Side-chain swaps in a minibinder against a glutamine amidotransferase domain

The starting design is a 64-residue minibinder that lays two helices against a glutamine amidotransferase domain-containing protein from Candidatus Verstraetearchaeota. All structures and binding effects described here are computed, not measured.

Target sequence: MEIPVIFLGGQYNHLIVRALKEIGVSSRLVLPQAAMDAVKGANGLIMGGGPYSVNDGLARFGALPEIVESAGFPILGICLSHQLIGKILGGEVVKGRRPEYGRTVIRVIDEDDILAGVGSEFVAWASHNDEVVRTGRERFTVLAESEFCGVEALRAEGREVYGVQFHPEVAETPVGKQILKNFAGICKS

Starting design: SKEFEKYKAEVEAEVNKKLLKEMKDNEGDIKQFDKIMDKFNEAFDMHDNAKTDDDLDEILRFIQ

This is the structural model for those sequences.
């Protein structure tokens, strides 16, 4: 089974690859420009975080918006990529009222899919200024929230496309490996 | 050992730091980005397989 990880310049992207290899999943870092080729024959895709804003234009994402819209395989977007997915699915990405840096309490709304087995509440590591907000026309449901961010996790309606605003790939999110394992399990199906 | 695992973690952090610096220093050069990505995917594979301090030292030399 193979799940490539799209590198978008974040400091934690390699930890995603490590976590996948630790559970027996083949993975490597892939540039956005190579994403279309990398997903041929892949079982799923994870897209990493980075220092960009989705509101400064989408050119740096290459074919990722098209892949998010049309892919027949599961996708997980982390941090920046969560925001990209939220925007593509009809949400808006705005500067949050309060940036989240460090330990953040995540309240689980739907403890299923990628959040199966993580409990009703957990601590996660956050590092973001922007957040996804609902527009009333969005094509996703909200799976989790925090005090200052109403969309900490999302799922595309009718598809196995997910986003999380926090960082499951780091040790400061203790349930993060369970979340990545849950996603890999979805890719096996 | 605990000393090996500590050094291994320090080398991992250094590899990632170097990757980020090389991507920043070469921003806008797509051909160079491909080379950097290939290099650092290999460096992370070497790190996964490292069993000795000498293996870790080799990684640091490789990413220079």
């Amino acid at each position: 089974m193979e799940i490539p990880v799209i590198f978008l310049g974040g400091q934690y992207n390699h930890l995603i690859v490590r976590a996948l290899k630790e559970i027996g999943v083949s993975s490597r870092l892939v540039l956005p420009q190579a994403a279309m080729d990398a997903v041929k024959g892949a079982n799923g895709l994870i897209m990493g975080g980075g220092p960009y804003s989705v509101n400064d234009g989408l050119a740096r994402f290459g074919a990722l918006p098209e892949i998010v819209e049309s892919a027949g395989f599961p996708i997980l977007g982390i941090c920046l990529s969560h925001q990209l997915i939220g925007k593509i699915l009809g949400g808006e990405v705005v500067k949050g009222r309060r940036p989240e840096y460090g330990r953040t309490v995540i309240r689980v709304i739907d403890e299923d899919d990628i959040l199966a087995g993580v409990g009703s509440e957990f601590v996660a590591w956050a590092s973001h200024n922007d957040e996804v907000v609902r527009t009333g026309r969005e094509r996703f449901t909200v799976l989790a929230e925090s005090e200052f961010c109403g969309v900490e996790a999302l799922r595309a309606e009718g598809r196995e496309v997910y986003g999380v605003q926090f960082h499951p790939e780091v040790a400061e999110t203790p349930v993060g490996k369970q979340i990545l394992k849950n996603f890999a399990g979805i890719c096996k199906s | 050992s605990k000393e090996f695992e500590k050094y291994k973690a320090e080398v991992e952090a250094e590899v990632n730091k170097k990757l980020l610096k090389e991507m920043k220093d070469n921003e806008g050069d797509i051909k160079q980005f491909d080379k950097i990505m290939d290099k650092f995917n290999e460096a992370f594979d070497m790190h996964d397989n490292a069993k000795t301090d000498d293996d870790l030292d080799e990684i640091l030399r490789f990413i220079q």

On the binder's first helix, Glu12 and Asn16 meet a polar patch formed by target Gln11, His14 and Arg18. Binder Leu20 also touches Gln11, while Leu19 and Met23 rest on target Phe7. From the second helix, Phe33, Met37, Asn41 and Phe44 cover a mostly hydrophobic strip running from target Leu31 past Phe7 and Leu29 to His14. Farther along, binder Asp45, His47 and Asp48 make polar contacts with target Arg18 and Lys21. Each variant is built on, and compared with, the best design so far, called the working design.

1. N16V replaces a binder asparagine that hydrogen bonds to the backbone of target Gln11 and to His14, which it also leans against. The swap is predicted to strengthen binding greatly and enters the working design. Val16 sits against Gln11 and His14 without those hydrogen bonds. A compact nonpolar group probably fills this spot while avoiding the cost of stripping water from an amide.

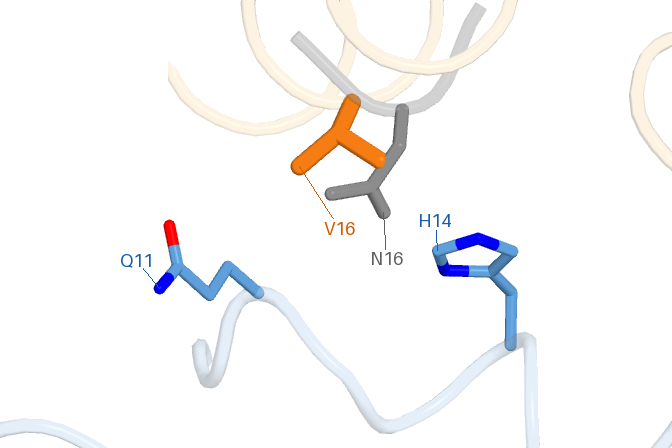
N16V beside target Gln11 and His14, with the old side chain in gray, the new one in orange and target residues in blue. Dashes in these pictures mark polar contacts in a single prediction; the description keeps to bonds found in a majority of the models.

2. E12Q neutralizes binder Glu12, which forms a salt bridge with target Arg18 and both touches and hydrogen bonds to His14. Predicted affinity decreases sharply, so Glu12 stays. The variant cannot be placed reliably on the target. Since glutamine is nearly the same shape as glutamate, the negative charge is the likely missing ingredient.

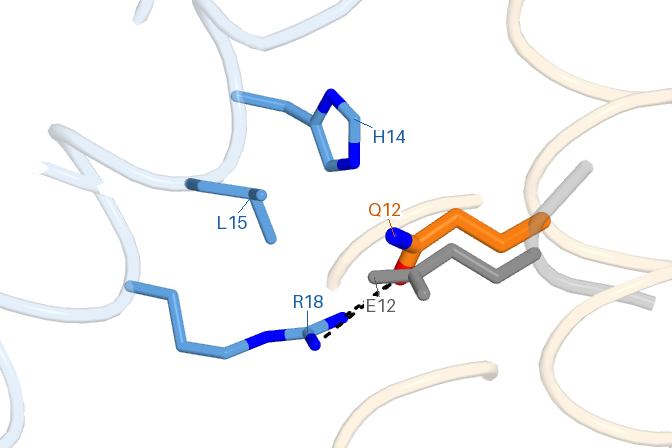
E12Q with target His14, Leu15 and Arg18.

3. N41Q adds a methylene to binder Asn41, which lies against target Arg28 and Leu29 and hydrogen bonds to the Leu29 backbone. This is predicted to destabilize the complex severely, and the swap is dropped. Gln41 keeps the hydrogen bond and the Leu29 contact but no longer rests on Arg28. The longer chain may have to adopt a strained shape this close to the target backbone.

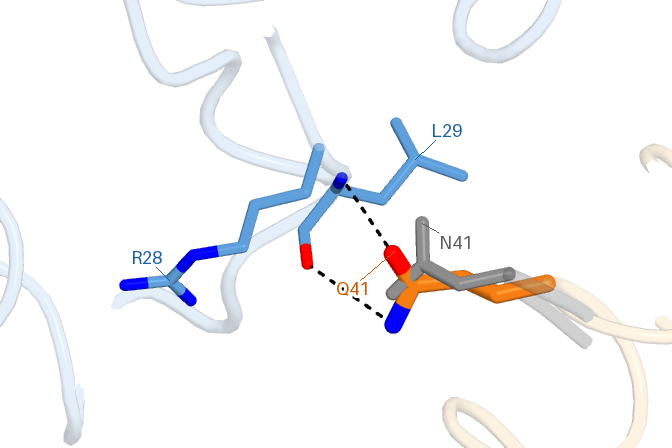
N41Q next to target Arg28 and Leu29.

4. M37F puts an aromatic ring in place of binder Met37, which nestles among target Phe7, Leu29 and Leu31. Predicted binding is greatly reduced, and the working design keeps methionine. No dependable bound structure emerges, but a plausible reading is that a rigid, flat ring cannot follow the surface as an aliphatic chain can.

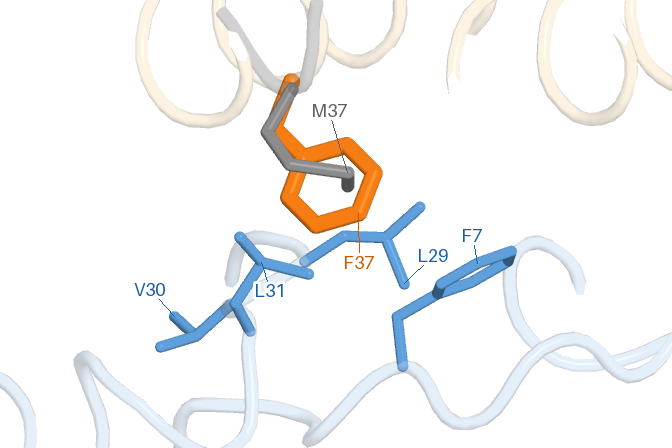
M37F with target Phe7, Leu29, Val30 and Leu31.

5. F44K exchanges binder Phe44, whose ring contacts target His14 and Leu29, for lysine. The swap is predicted to weaken binding drastically and is not kept. Where the lysine would sit is uncertain. It presumably gives up hydrophobic coverage and brings a positive charge toward a face that already carries target Arg18 and Lys21.

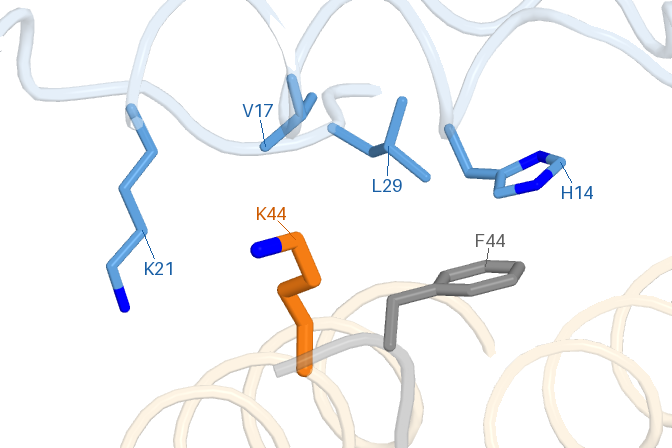
F44K among target His14, Val17, Lys21 and Leu29.

6. D34A/M37L changes binder Asp34, which only grazes target Leu31, together with Met37 on the Phe7, Leu29 and Leu31 patch. Predicted affinity increases, and both swaps are carried forward. Ala34 remains peripheral, while Leu37 keeps methionine's partners and adds target Val30. Leucine may fit more snugly, and alanine generally favors a helix more than aspartate does, but this variant cannot separate their contributions.

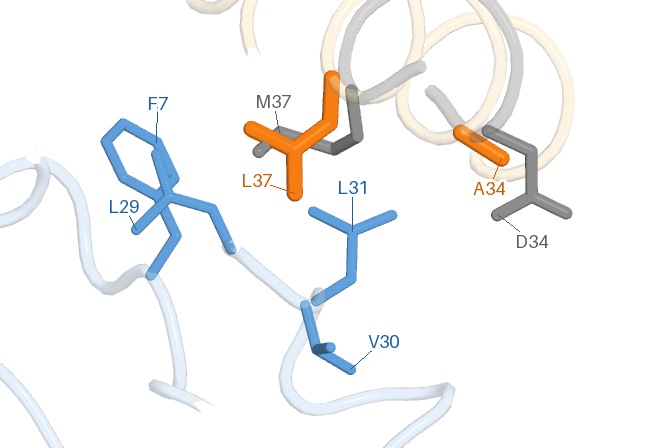
D34A/M37L with target Phe7, Leu29, Val30 and Leu31.

7. L37V/F44Y shortens binder Leu37, which touches target Phe7, Leu29, Val30 and Leu31, and adds a hydroxyl to binder Phe44, which lies on target His14 and Leu29. The pair is predicted to diminish binding greatly, so neither is adopted. The bound arrangement is too uncertain to interpret. Valine could fall short of the patch, or the hydroxyl could be buried without a partner; either swap or both may be responsible.

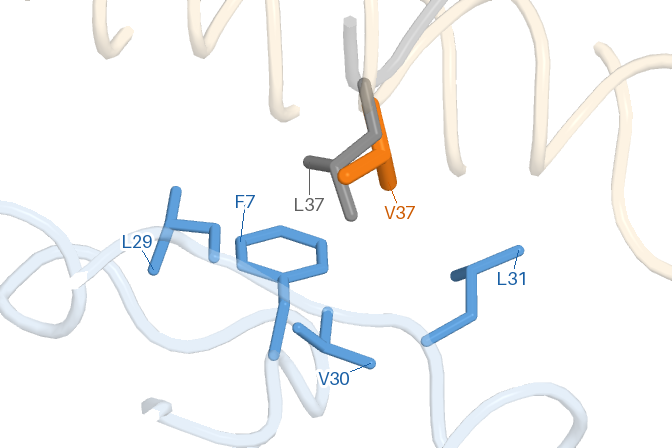
The L37V swap with target Phe7, Leu29, Val30 and Leu31.

8. N41Y introduces a large aromatic side chain where binder Asn41 meets target Arg28 and bonds to the backbone of Leu29. Predicted affinity decreases steeply, and Asn41 remains. The model does not settle on a convincing complex. As with glutamine, limited room is a likely explanation.

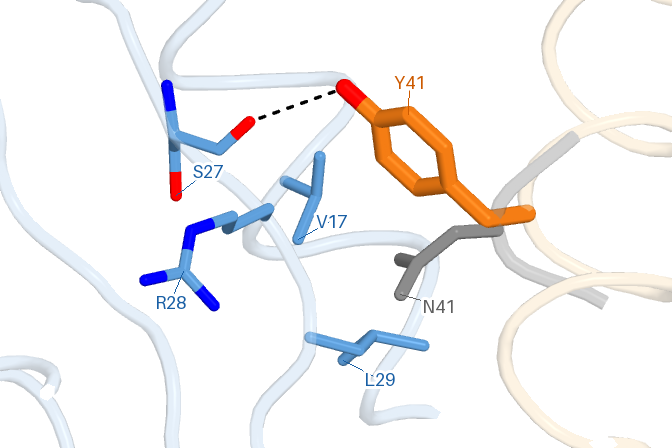
N41Y near target Val17, Ser27, Arg28 and Leu29.

9. E12W substitutes tryptophan for binder Glu12, the partner of target His14 and Arg18. The variant is predicted to destabilize the complex strongly and is set aside. Its contacts cannot be assigned with confidence. Tryptophan and glutamine differ widely in size but both lack the carboxylate, which again suggests that pairing with Arg18 matters.

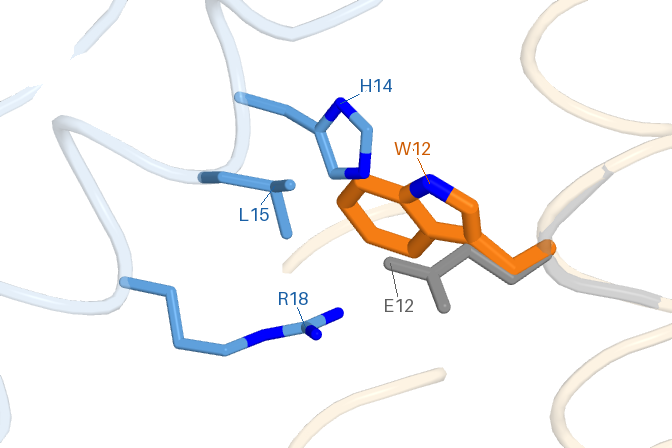
E12W laid onto the working design's pose, with target His14, Leu15 and Arg18.

10. A34I/L37Y enlarges both binder Ala34, at the fringe of target Leu31, and binder Leu37, in the middle of the hydrophobic patch. Predicted binding is much reduced, leaving the working design as it is. There is no trustworthy placement to inspect. Tyrosine may share phenylalanine's apparent difficulty at position 37, although a cost from isoleucine cannot be excluded.

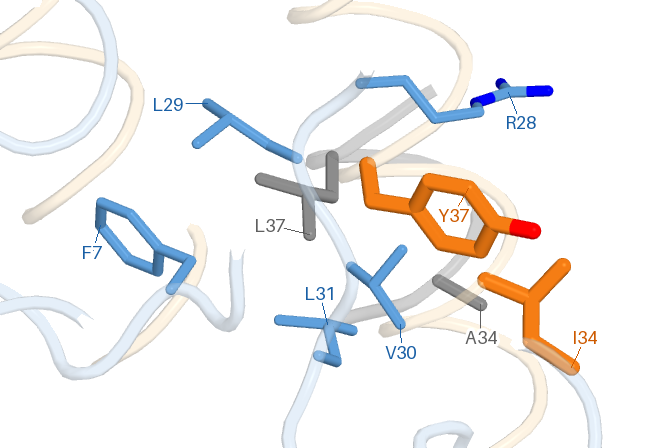
A34I/L37Y with target Phe7 and Arg28 through Leu31.

11. L20F alters binder Leu20, which in the working design rests on target Phe7 and Gly9. The swap is predicted to weaken binding, and leucine is retained. Phe20 keeps those neighbors and also reaches target Gln11, so the contacts alone do not explain the loss. The ring may simply be a less comfortable fit against this loop.

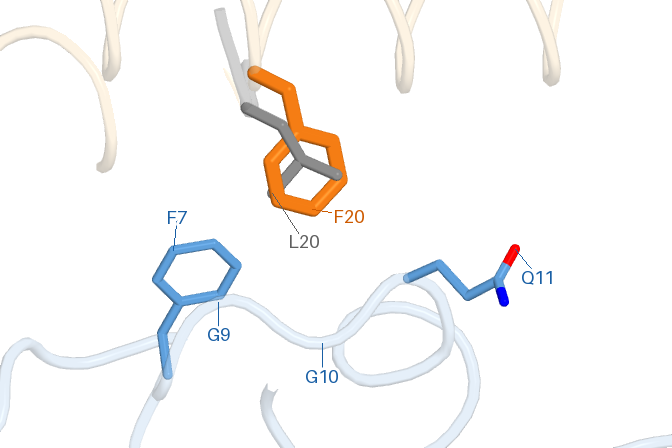
L20F beside target Phe7, Gly9, Gly10 and Gln11.

12. N41D turns the amide of binder Asn41, with its Arg28 and Leu29 contacts and its bond to the target backbone, into a carboxylate. Predicted affinity decreases by a wide margin, and the swap is discarded. Asp41 hardly reaches either residue. Elsewhere, binder Asp38 loses a salt bridge to target Arg28, and binder Leu20 gains contact with target Gln11. Aspartate cannot donate a hydrogen bond as the amide can, and its charge is probably costly beside the target backbone.

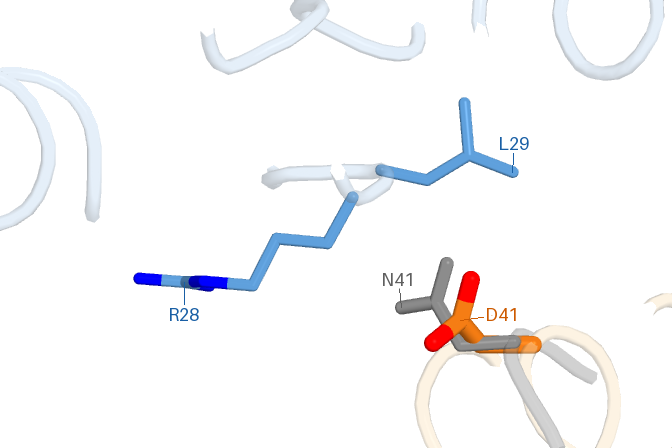
N41D with target Arg28 and Leu29.

13. N41S trims the same binder asparagine, seated on target Arg28 and Leu29, to serine. Predicted binding is essentially unchanged, and the working design keeps Asn41. Ser41 only brushes Leu29 and lacks the backbone hydrogen bond. Binder Asp38 and Phe44 lose their respective contacts with target Arg28 and Leu29, while binder Leu20 picks up target Gln11. A small neutral residue seems to be enough here, which suggests that aspartate's penalty comes from its charge more than from lost contacts.

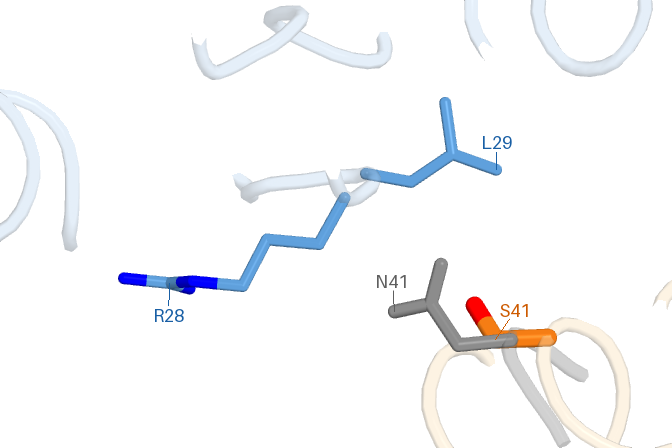
N41S alongside target Arg28 and Leu29.

14. N41H places an imidazole where binder Asn41 contacts target Arg28 and Leu29. This is predicted to diminish binding severely, so it is not carried forward. His41 reproduces asparagine's contacts, backbone hydrogen bond included, although binder Phe44 comes away from target Leu29. Serine loses that Phe44 contact without penalty, so the contacts offer no clear explanation. Excess size is the simplest inference, consistent with glutamine and tyrosine.

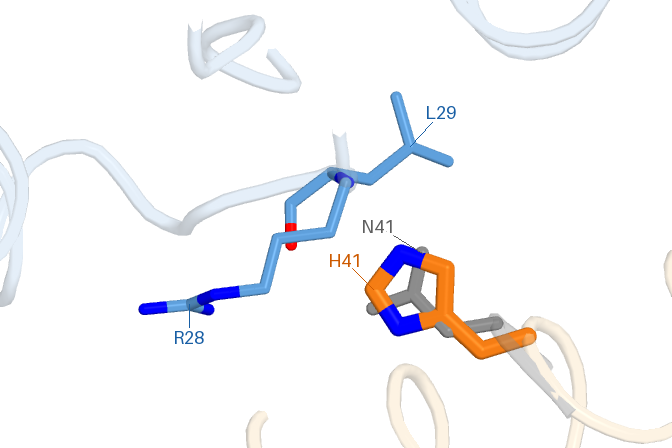
N41H near target Arg28 and Leu29.

15. V16Y replaces binder Val16, now resting on target Gln11, with tyrosine. Predicted binding is sharply reduced, and valine stays. Tyr16 touches target Phe7, Gln11, Asn13 and His14 and hydrogen bonds to the backbones of Gly10 and Asn13. Meanwhile, binder Asn41 loses contact with target Arg28, and binder Phe44 with target Leu29. The bulky ring may gain its local contacts at the expense of the second helix's seating.

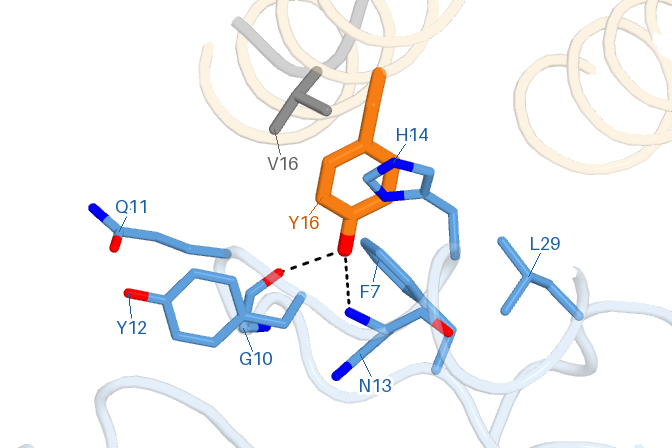
V16Y with target Phe7, Gly10 through His14, and Leu29.

16. F33Q trades binder Phe33, which lies against target Leu31, for polar glutamine. The swap is predicted to boost binding and joins the working design. Binder Gln33 still leans on Leu31, so the contacts do not reveal why. At this edge of the interface, glutamine may supply enough contact through its methylenes while its amide faces water.

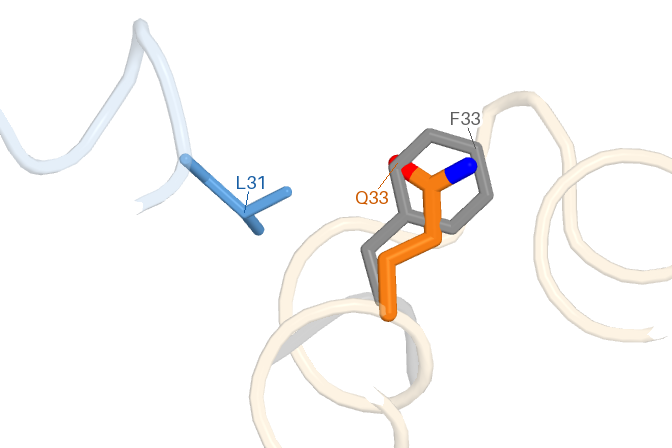
F33Q beside target Leu31.

The best design overall is N16V/F33Q/D34A/M37L. Its predicted binding is greatly improved over the start, and its interface is modelled with confidence.

Final design: SKEFEKYKAEVEAEVVKKLLKEMKDNEGDIKQQAKILDKFNEAFDMHDNAKTDDDLDEILRFIQ

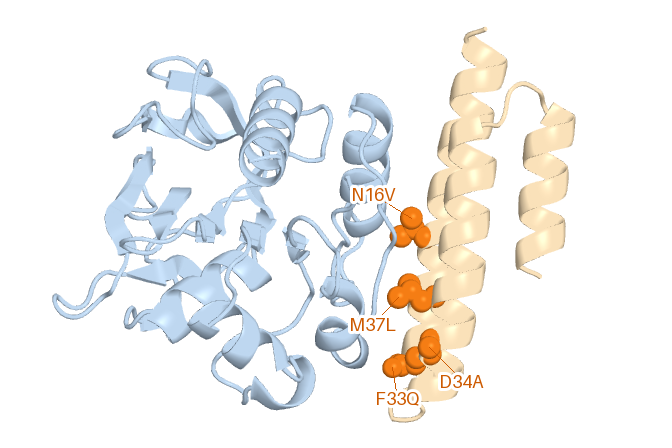
The final complex, with the target in pale blue, the binder in pale orange and side chains that differ from the start as orange spheres.

For this target, the predictions favor a closely fitted hydrophobic center with acidic residues around it. The center takes a compact valine at binder position 16, leucine at 20 and phenylalanine at 44. Leucine at 37, favored together with alanine at 34, covers target Phe7 and Leu29 through Leu31. Position 41 does best small and neutral, as asparagine or serine, and position 33 prefers glutamine to phenylalanine. Glutamate is favored at 12, facing target His14 and Arg18. Binder Asp38, Asp45 and Asp48 pair with target Arg28, Lys21 and Arg18 in the final model, though no variant tests them.

The predictions argue against aromatic rings at 16, 20 and 37, a larger or acidic residue at 41, lysine at 44, and removing the charge at 12. Across these variants, suitable size and charge are better guides to predicted affinity than added contacts.